Shaping an antibody against an ArnR1-like winged helix protein

The surface the antibody comes to cover is mostly helical, with some loop, and mixes charged side chains with hydrophobic ones. It belongs to an ArnR1-like winged helix-turn-helix domain-containing protein from Candidatus Nitrosocosmicus oleophilus. Every structure and binding effect here is a computer prediction, not a measurement.

Target sequence: MLLSLKEDLIVKILEISKEGIAKSKIFESLTYLSKSQINRTLAYIVDNRMLQFTEINLQYVTTDKGLSYLEDRYNQKL

Starting antibody Fv: VH: QVQLVESGGGLVKPGGSLRLSCAASGFTFSSYWMTWIRQAPGQGLEWVSYISADGGKIYYADSVKGRFTISRDNAKNSLFLQMNSLRVEDTAVYYCARSRNPLTFRVWGQGTTVTVSS VL: DIQMTQSPSSLSASVGDRVTITCRASQSIYLSLNWYQQKPGKAPKLLIYAAIILQSGVPSRFSGSGSGTDFTLTISSLQPEDFATYYCQQHLLGTPTTFGQGTRLEIK

Structure prediction before any mutation:
Amino acid sequence: MLLSLKEDLIVKILEISKEGIAKSKIFESLTYLSKSQINRTLAYIVDNRMLQFTEINLQYVTTDKGLSYLEDRYNQKL
Amino acid sequence: QVQLVESGGGLVKPGGSLRLSCAASGFTFSSYWMTWIRQAPGQGLEWVSYISADGGKIYYADSVKGRFTISRDNAKNSLFLQMNSLRVEDTAVYYCARSRNPLTFRVWGQGTTVTVSS
Amino acid sequence: DIQMTQSPSSLSASVGDRVTITCRASQSIYLSLNWYQQKPGKAPKLLIYAAIILQSGVPSRFSGSGSGTDFTLTISSLQPEDFATYYCQQHLLGTPTTFGQGTRLEIK
């Protein structure tokens, strides 16, 4: 249950970040989740190189590895 | 200023051909995927084709596959759609649109009208 | 291909009304959905991307919700400039992108 919820949040963040998104916009869009939970998940995804933070734009952008992760998840559910 | 301008639309008979152009300005054209989207009179939006930034990946809707050819010239900041064997159901306003990938269309041209009629 | 079905096909409403428009996918598309607004004679304009993210410069009265197969665009207090046709678009990786048939929002 808890691991499954974390994986669902990973997928959501990768999906909304495909073309770049600011952290404040992520918080505004996922208001039903705590900031602490979102922050930990962002850190995990960045550490796993599925998400990249760009300091120039202050945005999170889904990497090619992150896009591959999404595609694998979509194929597993087909 | 970011801009896309379509041209080349007109009246053509069934079985005829047209070539559409889309001129891009105000951004690094070679960094973006480009897409053709059409809209028949009084109807909704229909994706036609998209091409990757370097031109290496090309995709077509089933309705146009084998008849339409998308291409780009990154040196001239131009996108093209060669339309052959035109049918009455190809009658539409044709838009070009820009995206970082073929997912979200934030910049659109004004459209060019293609009418296929005897 | 993934079919996108919008409801209603048309809708009459008054300025100040809360309006909801729905879009349903024939299979799960997760959050891979955009909403566009189109006025007569104009190109579409992006309102919402990734189902829930408000595009820069779009008024906060617009919001998107949903995931999976069922999605909603909401206008919290309708303004005169909001009378237009609204389209959803799915863009699930590995599938041809498709649009809903549109919802025309008219003055009552």
């Amino acid at each position: 249950m808890l691991l499954s919820l974390k994986e669902d949040l990973i997928v959501k963040i990768l999906e909304i970040s495909k073309e770049g998104i600011a952290k404040s916009k992520i918080f505004e869009s996922l208001t039903y989740l705590s900031k602490s939970q979102i922050n930990r998940t962002l850190a995990y995804i960045v550490d796993n190189r599925m998400l990249q933070f760009t300091e120039i734009n202050l945005q999170y952008v889904t990497t090619d590895k992150g896009l591959s992760y999404l595609e694998d998840r979509y194929n597993q559910k087909l | 200023q970011v801009q896309l301008v379509e041209s080349g639309g007109g009246l053509v008979k069934p079985g005829g051909s047209l070539r559409l152009s889309c001129a891009a300005s105000g951004f690094t054209f070679s960094s973006y995927w480009m897409t053709w989207i059409r809209q028949a009179p009084g109807q909704g939006l229909e994706w036609v084709s998209y091409i990757s930034a370097d031109g290496g990946k090309i995709y077509y809707a089933d309705s146009v596959k084998g008849r339409f050819t998308i291409s780009r010239d990154n040196a001239k900041n131009s996108l093209f759609l060669q339309m052959n064997s035109l049918r009455v159901e190809d009658t539409a306003v044709y838009y070009c649109a820009r995206s970082r990938n073929p997912l979200t269309f934030r910049v659109w041209g004004q459209g060019t009208t293609v009418t296929v009629s005897s | 291909d993934i079919q996108m079905t919008q409801s209603p096909s048309s809708l009459s409403a008054s300025v100040g009304d809360r309006v909801t428009i729905t879009c349903r996918a024939s299979q799960s598309i997760y959050l891979s959905l955009n909403w566009y607004q189109q006025k007569p004679g104009k190109a579409p304009k992006l309102l919402i991307y990734a189902a829930i993210i408000l595009q820069s410069g779009v008024p906060s009265r617009f919001s998107g919700s949903g995931s999976g197969t069922d999605f909603t665009l909401t206008i919290s207090s309708l303004q005169p400039e909001d009378f237009a046709t609204y389209y959803c678009q799915q863009h699930l990786l590995g599938t041809p992108t498709t649009f809903g048939q549109g919802t025309r929002l008219e003055i009552k």

Numbering runs sequentially along each chain, without an antibody scheme. Antibody residues are marked heavy or light; all others are the target's. Each mutant is made from, and compared with, the best design so far, called the current lead. At first this is the starting antibody, which the prediction cannot place reliably on the target.

What does light L31Q do? It gives CDR-L1 a polar amide in place of a leucine with no dependable contacts.

Result: The mutant ranks worse and is dropped. Its placement is still uncertain, so contacts cannot explain the decline.

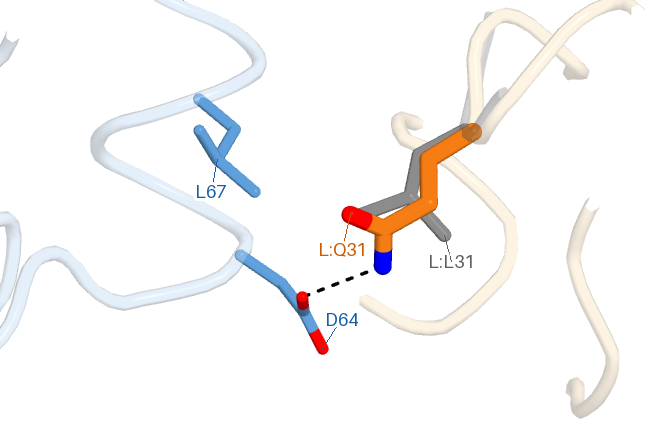
Light L31Q with target D64 and L67; in close-ups the old side chain is gray, the new one orange and target residues blue. In every panel, a dashed line is a polar contact in that particular model; a bond that most other predictions lack is treated as absent in the text.

How does light S32D fare? This CDR-L1 serine, which has no known partner yet, becomes a negatively charged aspartate.

Result: Predicted affinity decreases. The antibody again finds no settled position, and the serine stays.

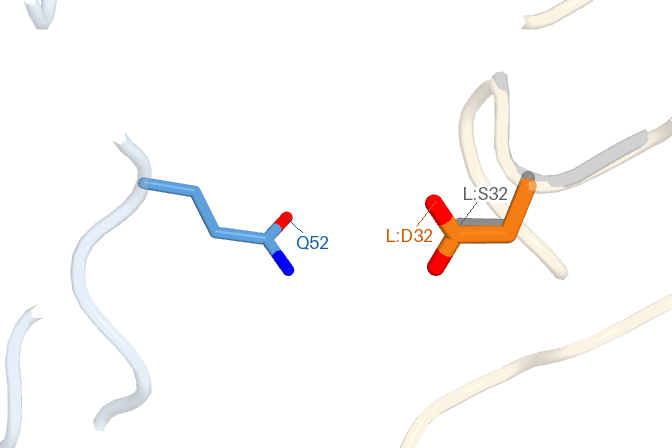
Light S32D, shown with target Q52.

What happens when heavy T104S, heavy R106K and light Y30I are combined? Two are conservative changes in CDR-H3, and the third removes an aromatic ring from CDR-L1. None of the old residues has established contacts.

Result: The combination is inferior by the score and is set aside. The binding mode remains unresolved, and no single substitution can be blamed.

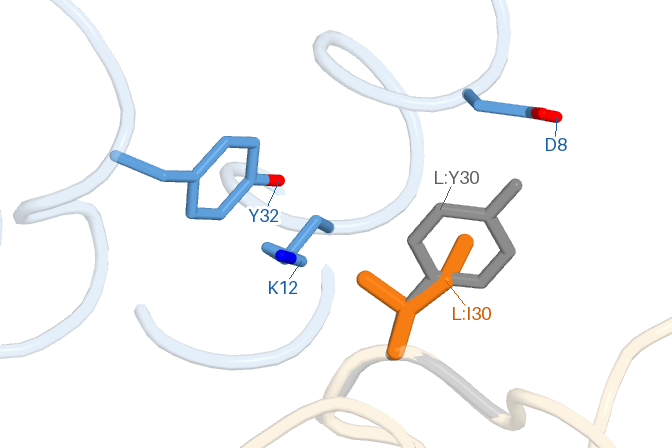
Light Y30I, shown with target D8, K12 and Y32.

What is the effect of light Y30D? The same tyrosine, still without a defined partner, gives way to a short acid.

Result: This mutant is predicted to bind worse and is not kept. There is no trustworthy interface from which to read a cause.

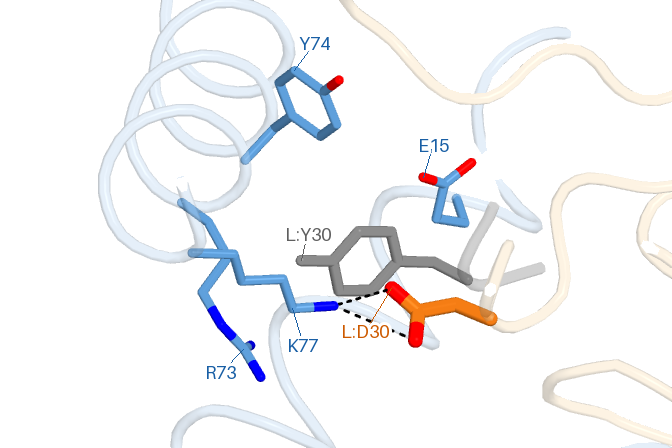
Light Y30D, shown with target E15, R73, Y74 and K77.

How does CDR-L3 respond to light L93Y? A leucine whose contacts are unknown becomes a larger, aromatic residue.

Result: It ranks worse, with the placement still in doubt. The starting antibody remains the current lead.

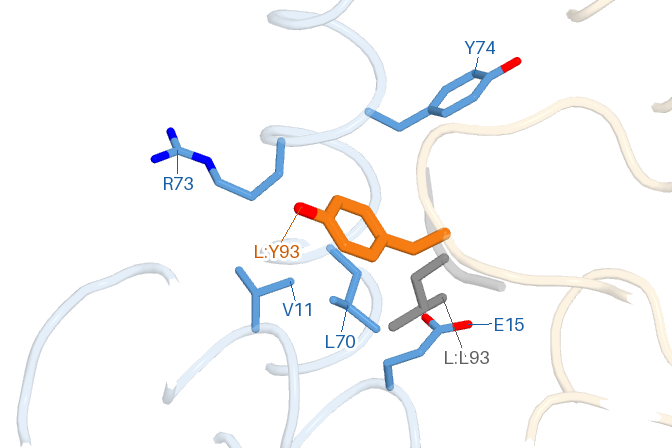
Light L93Y, shown with target V11, E15, L70, R73 and Y74.

What does heavy T104S do alone? The CDR-H3 threonine, with no assignable contacts, loses a methyl group and keeps its hydroxyl.

Result: Predicted affinity increases greatly, and this mutant becomes the current lead. The antibody now takes a well-defined position, with heavy S104 hydrogen bonding to E19 through both backbone and side chain. Losing the methyl may let the loop approach the glutamate more closely. The earlier triple mutant also had this serine, so its other substitutions apparently cancelled the benefit.

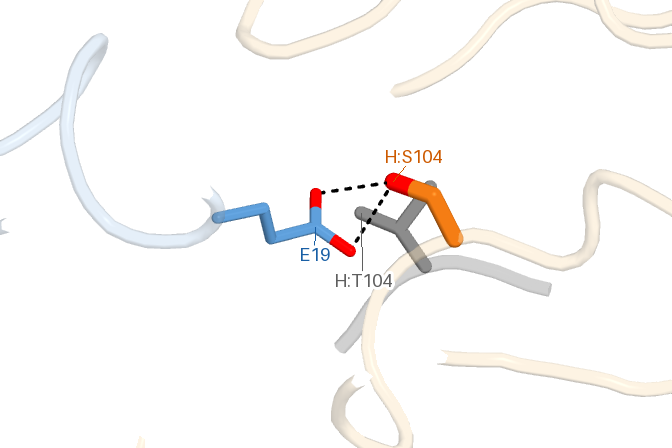
Heavy T104S, shown with target E19.

What about light Y30I on this background? In the current lead, the tyrosine lies against Y74 and K77.

Result: The mutant ranks far worse and is discarded. The defined binding mode disappears, which suggests that isoleucine cannot stand in for the ring with these neighbors. This may also have hurt the earlier triple mutant.

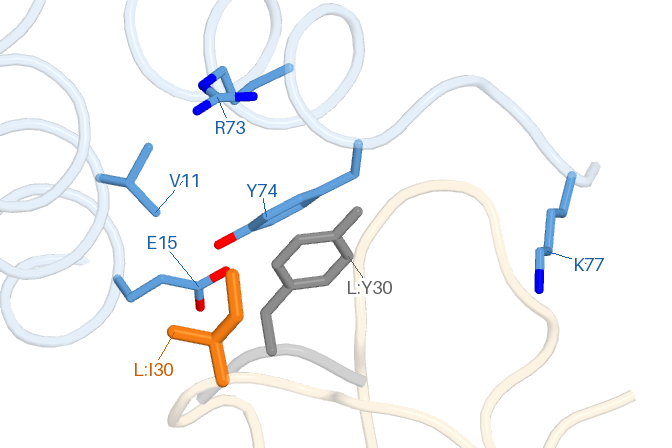
Light Y30I, shown with target V11, E15, R73, Y74 and K77.

How do light Y30V, light L92R and light L93I perform together? Before the change, light Y30 touches Y74 and K77, light L92 touches Y74, and light L93 touches E71 and Y74.

Result: The mutant is superior by the score, and all three substitutions enter the current lead. Light V30 nestles against V11, E15 and Y74, light R92 maintains contact with Y74, and light I93 reaches L67 and L70 as well as E71 and Y74. New hydrogen bonds join the light I29 backbone to Y74 and light H91 to K18, and light I52 meets S29. Light L31 loses touch with E15, and the light L54 backbone gives up its bond to K25.

The branched side chains plausibly suit the hydrophobic patch around V11, L67, L70 and Y74, but credit belongs to the set. Since isoleucine alone fared so poorly at light 30, the valine may depend on the accompanying changes.

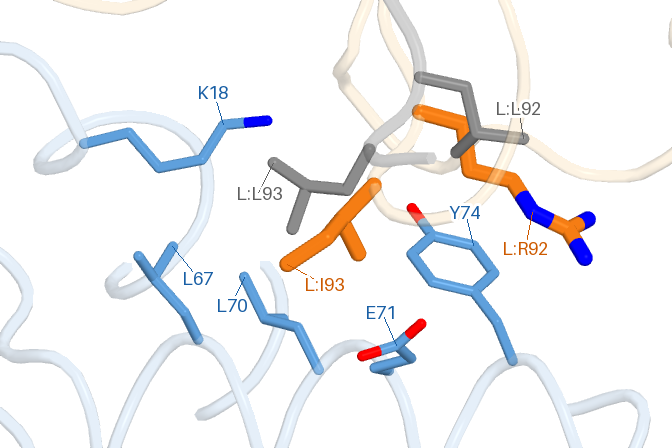
Light L93I and light L92R, shown with target K18, L67, L70, E71 and Y74.

What follows from light G94R? This CDR-L3 glycine only grazes E71, and arginine brings a long, positively charged side chain.

Result: Predicted affinity decreases sharply, so the glycine stays. Light R94 does rest against E71 and form a salt bridge with it, and the light L54 backbone bond to K25 returns. However, light H91 loses its hydrogen bond to K18. The loop may need glycine's small size or flexibility more than it needs an extra charge pair.

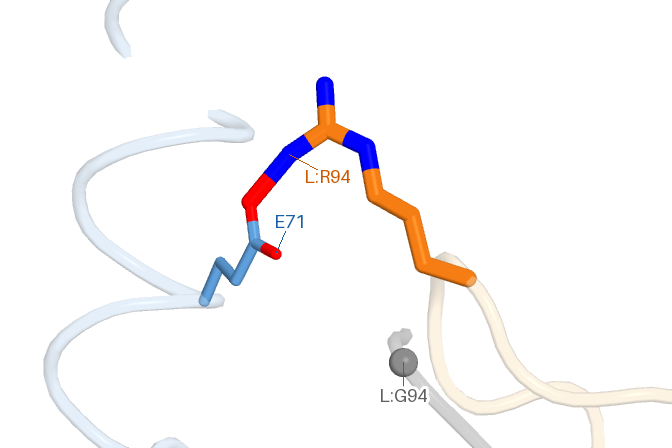
Light G94R, shown with target E71.

What does heavy L103F change? The CDR-H3 leucine sits against K18 and E19, and its replacement is also hydrophobic but aromatic.

Result: This mutant is predicted to bind better and takes over as the current lead. Heavy F103 touches the same residues, while light H91 gains a backbone hydrogen bond to K18. The flat ring probably covers the nonpolar stems of these charged side chains more fully and may help hold the lysine in place.

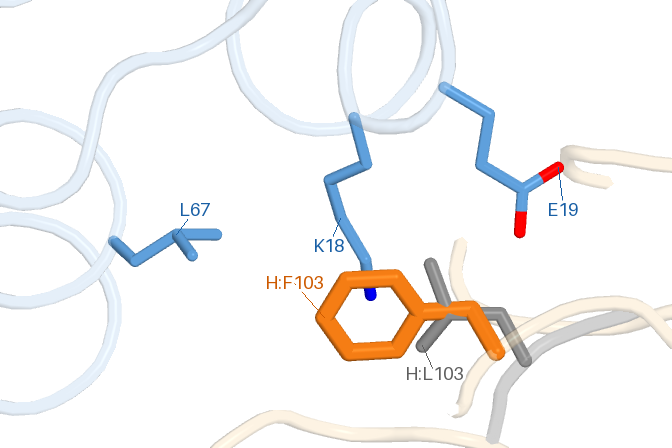
Heavy L103F, shown with target K18, E19 and L67.

What comes of heavy R100H, heavy S104R and light I93D? Heavy R100 brushes E19, heavy S104 hydrogen bonds to it, and light I93 lies on L67, L70, E71 and Y74.

Result: The mutant is far inferior by the score and is rejected; it can no longer be placed with confidence. Arginine may be too bulky where even threonine did poorly, and aspartate would put a negative charge on a hydrophobic patch beside E71. Either is plausible, but neither is tested separately.

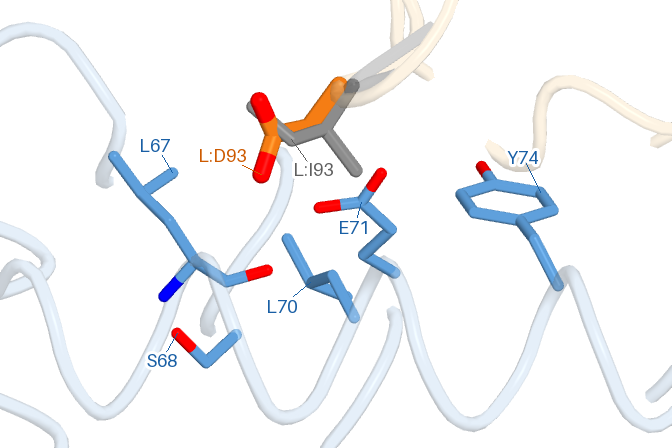
Light I93D, shown with target L67, S68, L70, E71 and Y74.

Where do heavy N101Y, heavy R106M and light Y49D lead? Heavy N101 hydrogen bonds to the K18 backbone, and heavy R106 forms a salt bridge with E19. Light Y49, in the framework, has no consistent target contact.

Result: Predicted binding is much worse, and the current lead stands. The antibody shifts, heavy Y101 meets L67, and heavy M106 and light D49 only skim E19. Along with the old residues' polar links, the hydrogen bonds from heavy S104 to E19 and from light I29 to Y74 are lost. Dismantling the network around K18 and E19 is the likely cost.

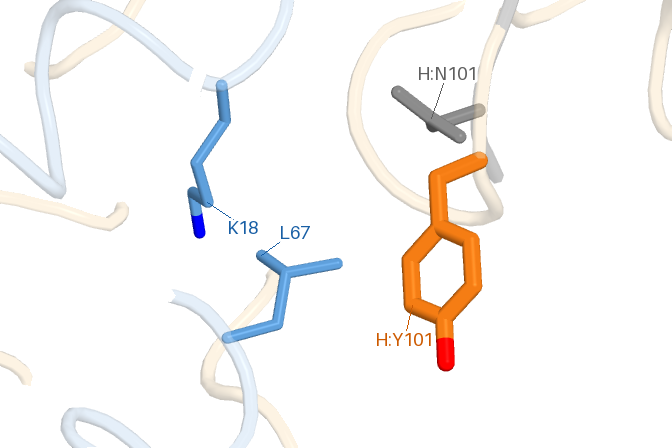
Heavy N101Y, shown with target K18 and L67.

How does the set of light L31F, light H91D and light R92I compare? Light L31 touches K12, light H91 hydrogen bonds to K18 through backbone and side chain, and light R92 leans on Y74.

Result: It ranks worse and is not carried forward. In a shifted complex, light F31 spreads over K12, I16, S29 and L30, and light I92 touches E15 instead of Y74. Light D91 keeps the backbone bond and makes a salt bridge with K18, but sits near the like charge of E19. Despite some new packing elsewhere, heavy N101 and light I29 lose their hydrogen bonds, and light V30 leaves V11. Repulsion and displacement may together outweigh the gains.

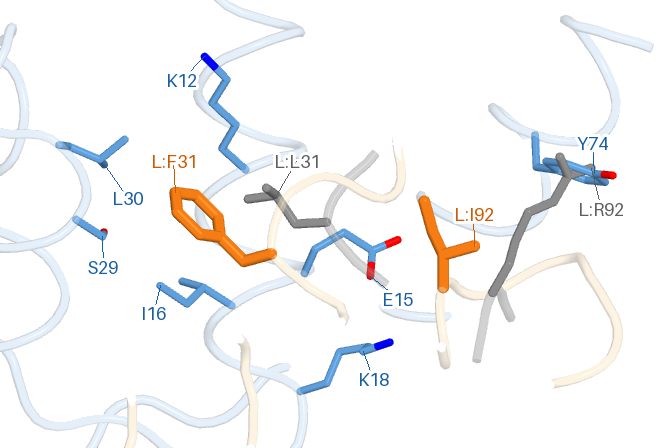
Light L31F and light R92I, shown with target K12, E15, I16, K18, S29, L30 and Y74.

What about heavy R106G with light S28Y and light L31I? Heavy R106 pairs with E19, light S28 has glancing contact with Y74 and L78, and light L31 rests on K12.

Result: Predicted affinity decreases, so the current lead is retained. Heavy G106 makes no lasting contact, light Y28 just reaches M1 and Y74, and light I31 touches K12 and E15. The backbones of heavy R100 and heavy N101 now bond to E19, but heavy F103 loses contact with it and heavy S104 loses its side-chain bond. The missing salt bridge is a reasonable suspect, though it is not isolated.

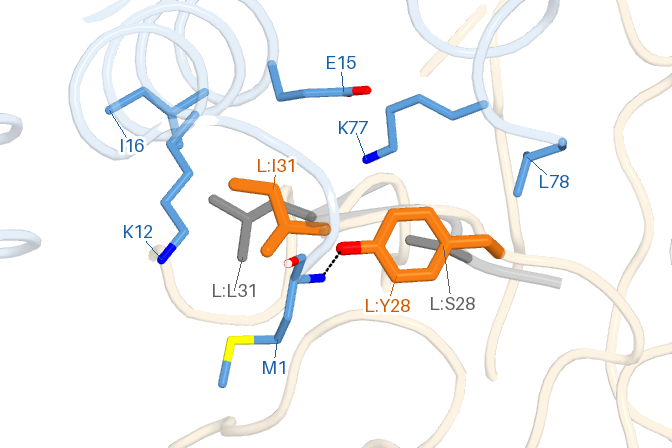
Light L31I and light S28Y, shown with target M1, K12, E15, I16, K77 and L78.

What does light V30W do? The valine sits among V11, E15 and Y74, and tryptophan is much larger.

Result: The mutant is predicted to bind far worse and is dropped. Light W30 still touches V11 and Y74 but not E15. The light I29 backbone loses its bond to Y74, while that of light L54 regains K25. In this arrangement, the bulky ring probably pushes CDR-L1 out of position.

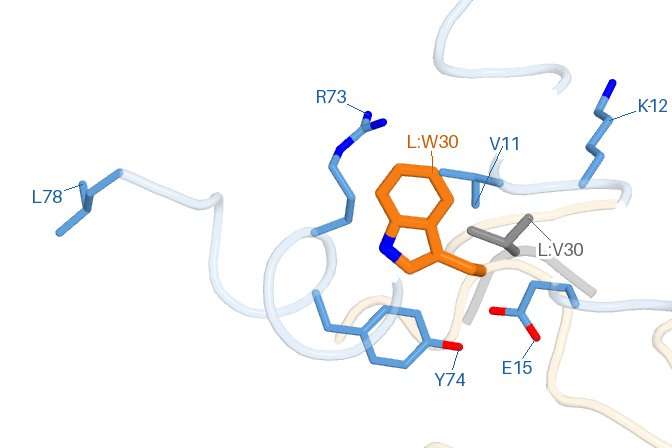
Light V30W, shown with target V11, K12, E15, R73, Y74 and L78.

The best design overall carries heavy L103F and T104S with light Y30V, L92R and L93I. It ranks far better than the start and has a confidently predicted interface.

Final sequence: VH: QVQLVESGGGLVKPGGSLRLSCAASGFTFSSYWMTWIRQAPGQGLEWVSYISADGGKIYYADSVKGRFTISRDNAKNSLFLQMNSLRVEDTAVYYCARSRNPFSFRVWGQGTTVTVSS VL: DIQMTQSPSSLSASVGDRVTITCRASQSIVLSLNWYQQKPGKAPKLLIYAAIILQSGVPSRFSGSGSGTDFTLTISSLQPEDFATYYCQQHRIGTPTTFGQGTRLEIK

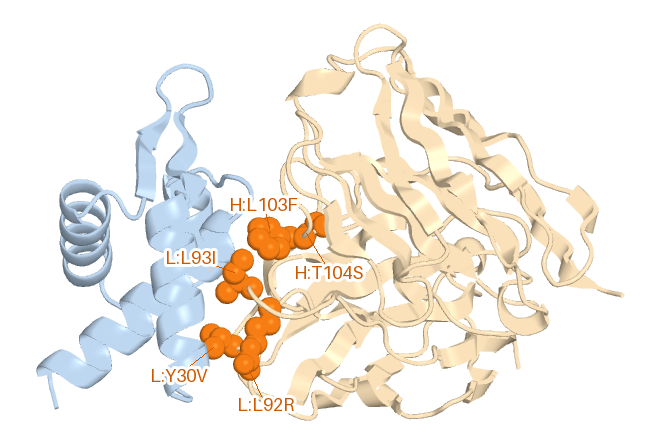
The final complex, with the target pale blue, the antibody pale orange and side chains that differ from the start as orange spheres.

What does this target want from a binder? The predictions favor a polar network around K18 and E19: a small serine at heavy 104, an aromatic ring at heavy 103, asparagine at heavy 101, arginine at heavy 106 and histidine at light 91. Light S32 adds hydrogen bonds to E15 and K18. Only heavy 103 and 104 are supported by single substitutions that improve the ranking.

On the patch formed by V11, L67, L70 and Y74, the predictions favor valine at light 30 and isoleucine at light 93, together with arginine at light 92 and a backbone bond from light I29 to Y74. Light L31, A50, I52 and I53 add nonpolar cover across K12, I16, K25 and S29. The predictions argue against tryptophan at light 30 and arginine in place of light G94. Less directly, they argue against acids near E19 or E71 and against removing heavy R106. An added salt bridge or broader contact is not favored when existing hydrogen bonds are lost along the way.